The target is thioredoxin: MSQNELKFTNETINSATNVLVAVKATWCGPCQTLTPILEELQSEGHPIYLLDADEHGDFVGMNAIRSVPTMIVFRNGQEVTRTSGLKTKEEIVQLLNKE

The starting binder is a nanobody, with both chains numbered sequentially: EVKLVESGGGLVQPGGSLRLSCAASGSGFRFFYMGWYRQTPGKQRDLVADIFIGGFADYGDSVKGRFTISRDNTKNTVYLQMNSLKPEDTAVYYCYGTFDYDNEYWGQGTQVTVSS

Here is the predicted structure of the unmutated complex.
């Protein structure tokens, strides 16, 4: 289904012209609501990776992520925006498309 | 209910050591960020040390080399080892943590007094 956690690395971010990384956890209630939305967008071809925070502590620490869910948009290896909490499908697409 | 409870404060002579502990009540979550802040009368709370779930730690300039923060992720517990204590380290020390997007958690504070 999702293949994001199998091959996610810092090089994934650095090589992408546009990517959204969503940090979630299995124990996170709002993440349960957000995950199917992100998976739908991913299946539609949006550049979205879903990371489990308990498996990606290095990413959490390196990016100063204090809570879940958190979504970060990177362009050409640089963070351009981040948000926490629930977002609608439309809001997530807007994050990816924000100038 | 999630609560943070500090322990380990007290009175100590200059040059001495203390170890602070902070444990979270509740289960089914992991703090991503935990830390220690301190406050003296008439001043704002200052960061002493913090640590992320991945082990990334940072320290205030005045405590670097003397204090060490560590955490036990299996218990949502953070520790502060305070060595070479000085009178200026006298303060109330607060535990702090975050995990969910709309809440911050603070302990009630523990007094550390460094005096001869």
């Amino acid at each position: 289904m999702s293949q994001n956690e199998l091959k996610f690395t810092n090089e994934t971010i650095n090589s992408a012209t546009n990517v959204l990384v969503a940090v979630k956890a299995t124990w996170c209630g709002p993440c349960q609501t957000l995950t199917p939305i992100l998976e739908e967008l991913q299946s539609e071809g949006h550049p979205i990776y879903l990371l489990d925070a308990d498996e990606h502590g290095d990413f959490v620490g390196m990016n100063a992520i204090r809570s879940v869910p958190t979504m970060i948009v990177f362009r050409n290896g640089q963070e351009v925006t981040r948000t926490s909490g629930l977002k609608t499908k439309e809001e997530i697409v807007q994050l990816l498309n924000k100038e | 209910e999630v609560k943070l409870v500090e322990s380990g404060g007290g009175l100590v002579q200059p040059g001495g050591s203390l170890r602070l502990s902070c444990a979270a009540s509740g289960s089914g979550f992991r703090f991503f960020y935990m830390g220690w802040y301190r406050q003296t009368p008439g001043k704002q709370r200052d960061l002493v040390a913090d640590i992320f779930i991945g082990g990334f730690a940072d320290y205030g300039d005045s405590v670097k080399g003397r204090f060490t923060i560590s955490r036990d992720n299996t218990k949502n517990t953070v520790y502060l080892q305070m060595n070479s204590l000085k009178p200026e380290d006298t303060a109330v020390y607060y535990c702090y943590g975050t995990f969910d997007y709309d809440n911050e958690y603070w302990g009630q504070g523990t007094q550390v007094t460094v005096s001869s």

Every structure and outcome below came from computation, not from an assay.

The first mutant carried T98->S in the binder's CDR3, where threonine hydrogen-bonded to the backbone of target R66. Binding-wise, the variant was predicted to be about unchanged, and the starting design remained the reference. Serine made the same bond, suggesting that threonine's methyl group was dispensable.

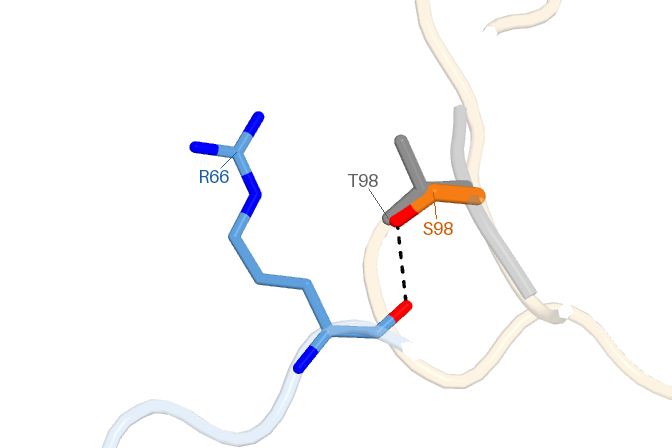
T98->S beside target R66, with the old side chain gray, the new one orange and target residues blue. In every panel, a dashed line is a polar contact in that particular model; some don't hold up in repeat predictions, and the text doesn't count them.

Y33->F altered a CDR1 tyrosine that lay against target R66. With this substitution, the complex was predicted to form far less readily. No reliable binding position emerged. Phenylalanine lacks only the hydroxyl, so that group appeared important, although the contacts did not show why.

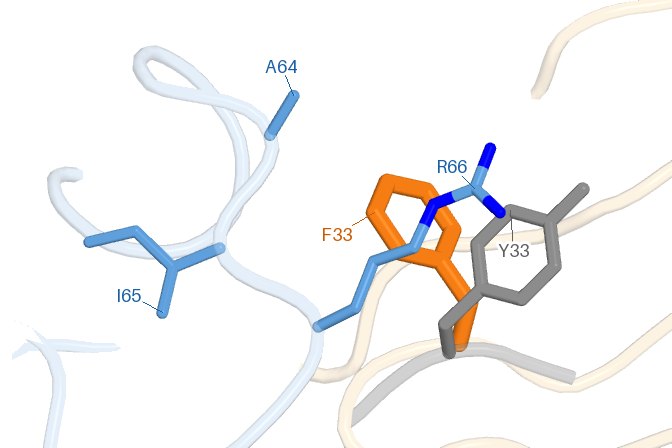
Y33->F laid onto the reference pose, with target A64, I65 and R66.

The next mutant combined F32->E, F56->Y and Y101->S. Binder F32 (CDR1) touched target W27, A53 and R66 to V68; F56 (CDR2) touched target D58, G61 and M62; and Y101 (CDR3) touched target P30, S84 and G85. Bearing these substitutions, the binder was expected to bind far less strongly, and it could not be placed with confidence. Burying a charge at the largely nonpolar site around position 32 was a plausible cause, but no substitution was isolated.

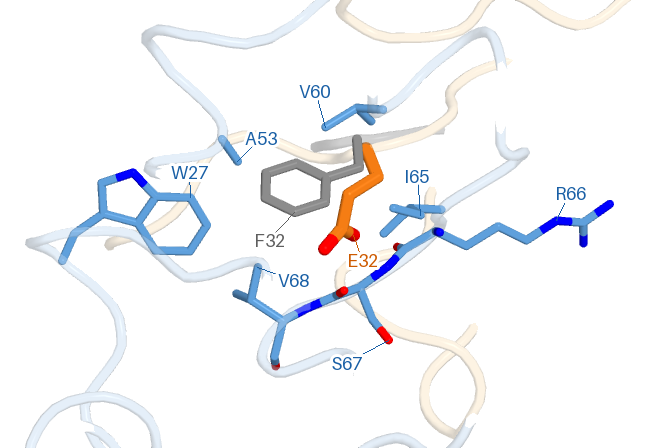
F32->E laid onto the reference pose, with target W27, A53, V60 and I65 to V68.

F52->Y, F56->Y and T98->S came together. Binder F52 (CDR2) covered target G61 and A64 to R66, F56 rested on the helix bearing target G61, and T98 bonded to the target backbone. Predicted binding stayed about the same, so the reference stood. These contacts persisted, and Y52 added a hydrogen bond to target R66. An exposed hydrogen bond often gains little, since water already satisfies both partners.

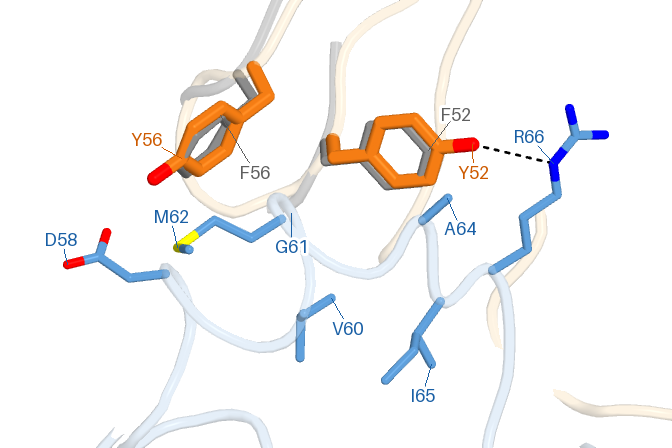
F52->Y and F56->Y with target D58, V60 to M62 and A64 to R66.

F56->Y was then made alone, at the ring touching target D58, G61 and M62. The modelled complex formed about as readily, and the reference was kept. Tyrosine retained target G61 and M62 but lost D58, so either ring apparently suited this helix surface.

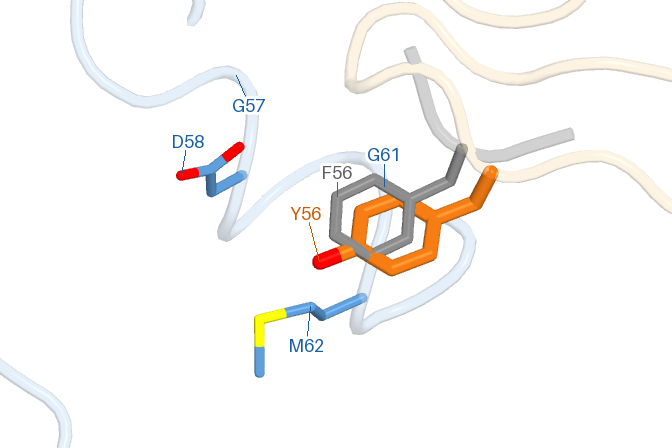
F56->Y with target G57, D58, G61 and M62.

Another mutant joined I53->T, T98->K and Y101->S. Binder I53 (CDR2) touched target V60, T98 bonded to the backbone of target R66, and Y101 lay on target P30, S84 and G85. This binder was predicted to bind much less strongly and had no dependable pose. Lysine beside an arginine could have caused repulsion, while the other substitutions removed nonpolar surface; their shares could not be separated.

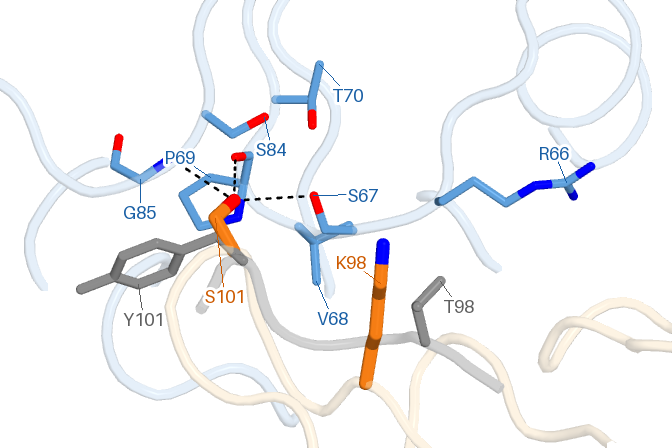
Y101->S and T98->K with target R66 to T70, S84 and G85.

D100->I replaced a CDR3 aspartate that only grazed target S67 and V68. Binding-wise, the variant was computed to be impaired, and its placement was uncertain. Such faint contacts did not explain the loss; the aspartate may have supported the loop's shape.

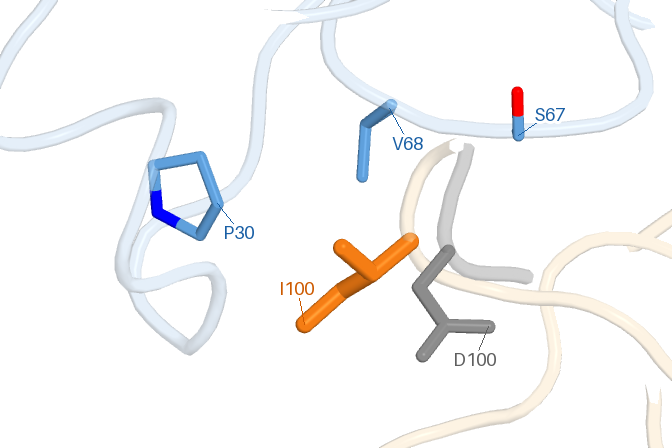
D100->I with target P30, S67 and V68.

F52->Y and F56->Y, at the two rings over target G61 and its neighbours, were next paired with Y96->D, at a CDR3 residue that scarcely reached target R66. The complex was predicted to form far more readily, and this mutant became the reference. Binder D96 and E104 both formed salt bridges with target R66. Y52 traded target R66 for V60, while binder F29 and F99 left target W27 and F99 lost its backbone bond to target V68. Since the two tyrosines had made little difference earlier, placing an acid near the arginine probably drove the gain, though Y96->D was never tried alone.

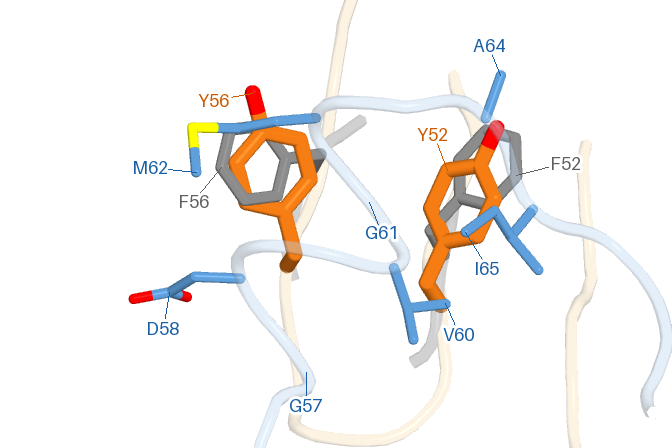
F52->Y and F56->Y with target G57, D58, V60 to M62, A64 and I65.

Y33->F was made on the new reference, where the tyrosine still lay against target R66. Bearing it, the binder was expected to bind far less strongly. The ring kept its contact, and binder Y37 gained a hydrogen bond to target R66. The contacts left the loss unexplained, but the hydroxyl had now mattered in two backgrounds.

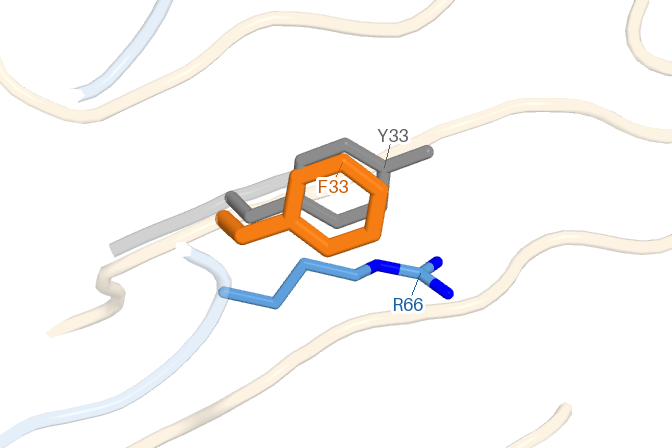
Y33->F with target R66.

F32->M changed the ring nestled among target W27, A53, V60 and I65 to V68. Predicted binding improved, making this mutant the reference. Methionine kept all those neighbours except target I65. Binder F29 regained target W27 and binder R30 formed a salt bridge with target D54, while D96 lost its salt bridge and Y101 lost target C28 and P30. A flexible nonpolar side chain may have let CDR1 settle more snugly.

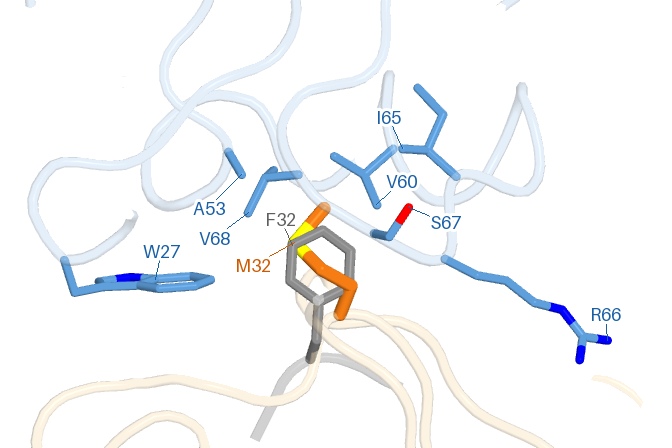
F32->M with target W27, A53, V60 and I65 to V68.

R30->H, Y56->D and D100->P followed. Binder R30 (CDR1) touched target W27 and paired with D54, Y56 covered target D58, G61 and M62, and D100 brushed target S67 and V68. The modelled complex formed much less readily, with no trustworthy arrangement. A lost salt bridge, an acid near target D58 or a stiffened CDR3 could each have contributed.

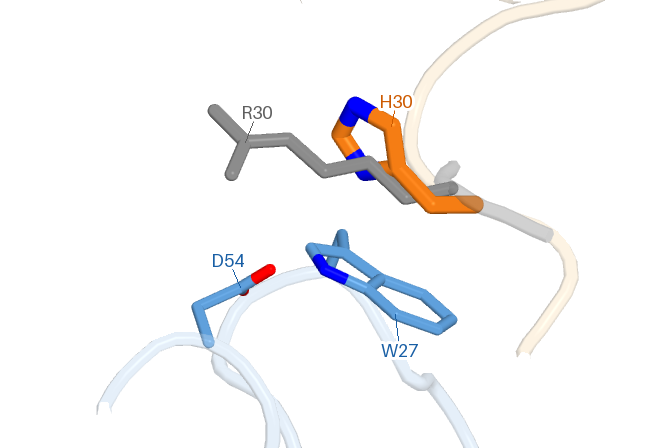
R30->H laid onto the reference pose, with target W27 and D54.

One mutant carried M32->F, Y33->I and Y101->N. Binder M32 filled the site beside target W27, Y33 met target R66, and Y101 met target S84 and G85. The binder was predicted to bind far less strongly and could not be positioned reliably. Reversing the methionine gain and removing the sensitive Y33 were both likely costs, though their effects were not separable.

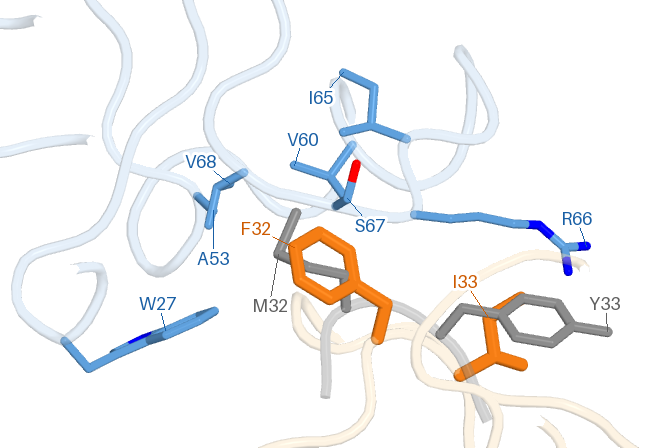
M32->F and Y33->I with target W27, A53, V60 and I65 to V68.

Y52->F, Y56->R and Y101->R changed three tyrosines. The first touched target V60, G61, A64 and I65, the second target D58, G61 and M62, and the third target S84 and G85. Binding-wise, the variant was computed to be roughly unchanged, and the reference stayed. F52 kept its neighbours and added target R66, R56 hydrogen-bonded to the backbone of target G61, and R101 held its contacts despite the like charge of target K87 nearby. Arginine's long side chain could apparently stand in for a ring at both sites.

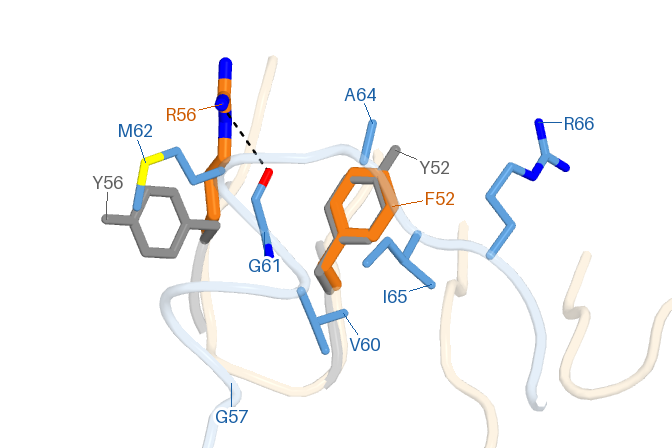
Y52->F and Y56->R with target G57, V60 to M62 and A64 to R66.

G28->R, Y56->R and F99->D were combined. Binder G28 (CDR1) skimmed target W27, Y56 lay on the target helix, and F99 (CDR3) again packed against target W27 and shared a backbone hydrogen bond with V68. The complex was expected to form far less readily, and no credible pose was found. Because R56 had been tolerated, suspicion fell on the charges introduced beside the tryptophan.

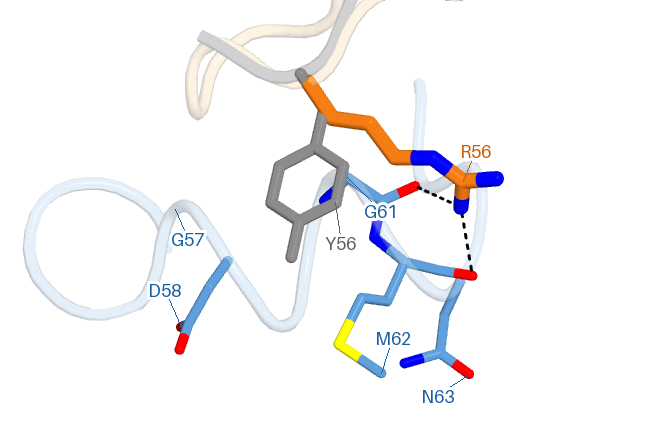
Y56->R with target G57, D58 and G61 to N63.

G28->L, R30->K and Y52->I altered the glycine near target W27, the arginine paired with target D54, and the ring over target V60, G61, A64 and I65. Bearing them, the binder had much weaker predicted binding and no well-defined placement. Lysine preserved the charge, but shorter reach, lost glycine flexibility or the missing flat ring might each have hurt.

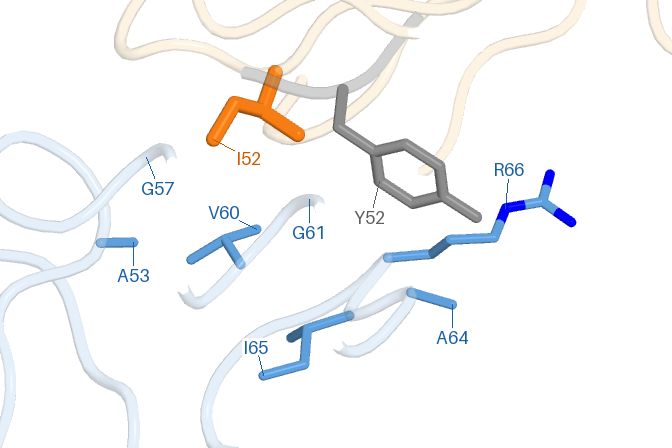
Y52->I with target A53, G57, V60, G61 and A64 to R66.

G28->S, F29->G and Y56->G changed two CDR1 residues, one grazing and one packed against target W27, along with the tyrosine on target D58, G61 and M62. Predicted binding was severely impaired. S28 and G29 hardly reached the tryptophan, G56 made no lasting contact, and binder F99 also slipped off target W27. Stripping two rings probably left too little packing surface.

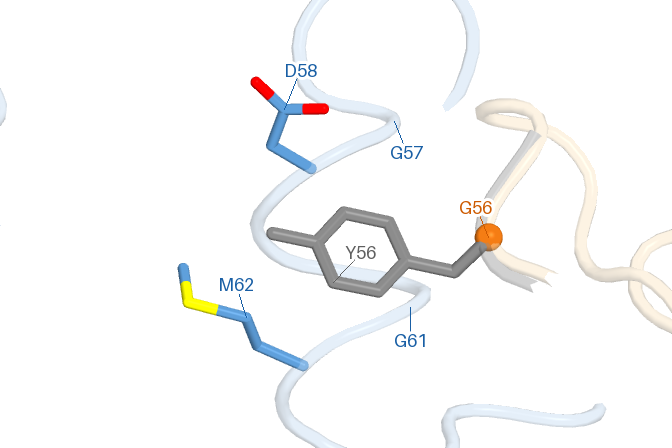
Y56->G with target G57, D58, G61 and M62.

The best design carried F32->M, F52->Y, F56->Y and Y96->D. It had a confidently modelled interface and far better predicted binding than the start.

Its sequence was: EVKLVESGGGLVQPGGSLRLSCAASGSGFRFMYMGWYRQTPGKQRDLVADIYIGGYADYGDSVKGRFTISRDNTKNTVYLQMNSLKPEDTAVYYCDGTFDYDNEYWGQGTQVTVSS

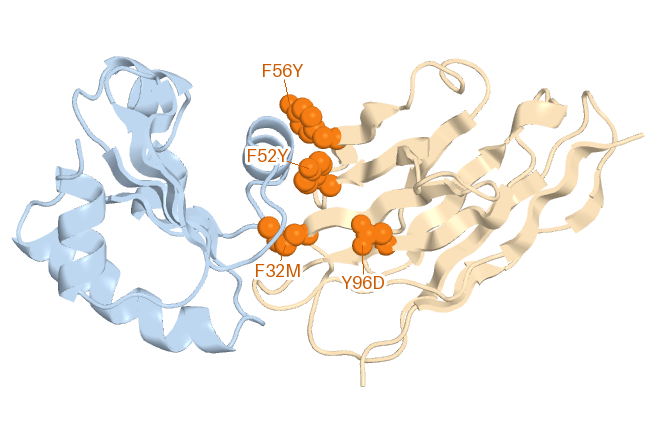
The final complex, with the target pale blue, the binder pale orange and the changed side chains as orange spheres.

Overall, the predictions favored nonpolar cover around target W27, supplied by binder F29, F99 and M32, with methionine preferred to phenylalanine at 32 and binder R30 pairing with target D54. Around target R66, they favored tyrosine at binder position 33, a small hydroxyl side chain at 98 and probably an acid at 96, although its salt bridge did not persist. Over the target's V60 to I65 stretch, either phenylalanine or tyrosine served at binder position 52, beside I53. Positions 56 and 101 accepted a ring or arginine. The clearest things to avoid were removing the Y33 hydroxyl and putting isoleucine in place of D100. Combined substitutions also argued, less directly, against replacing binder G28, putting charges at 32, 98 or 99, and shrinking the large side chains that covered the target.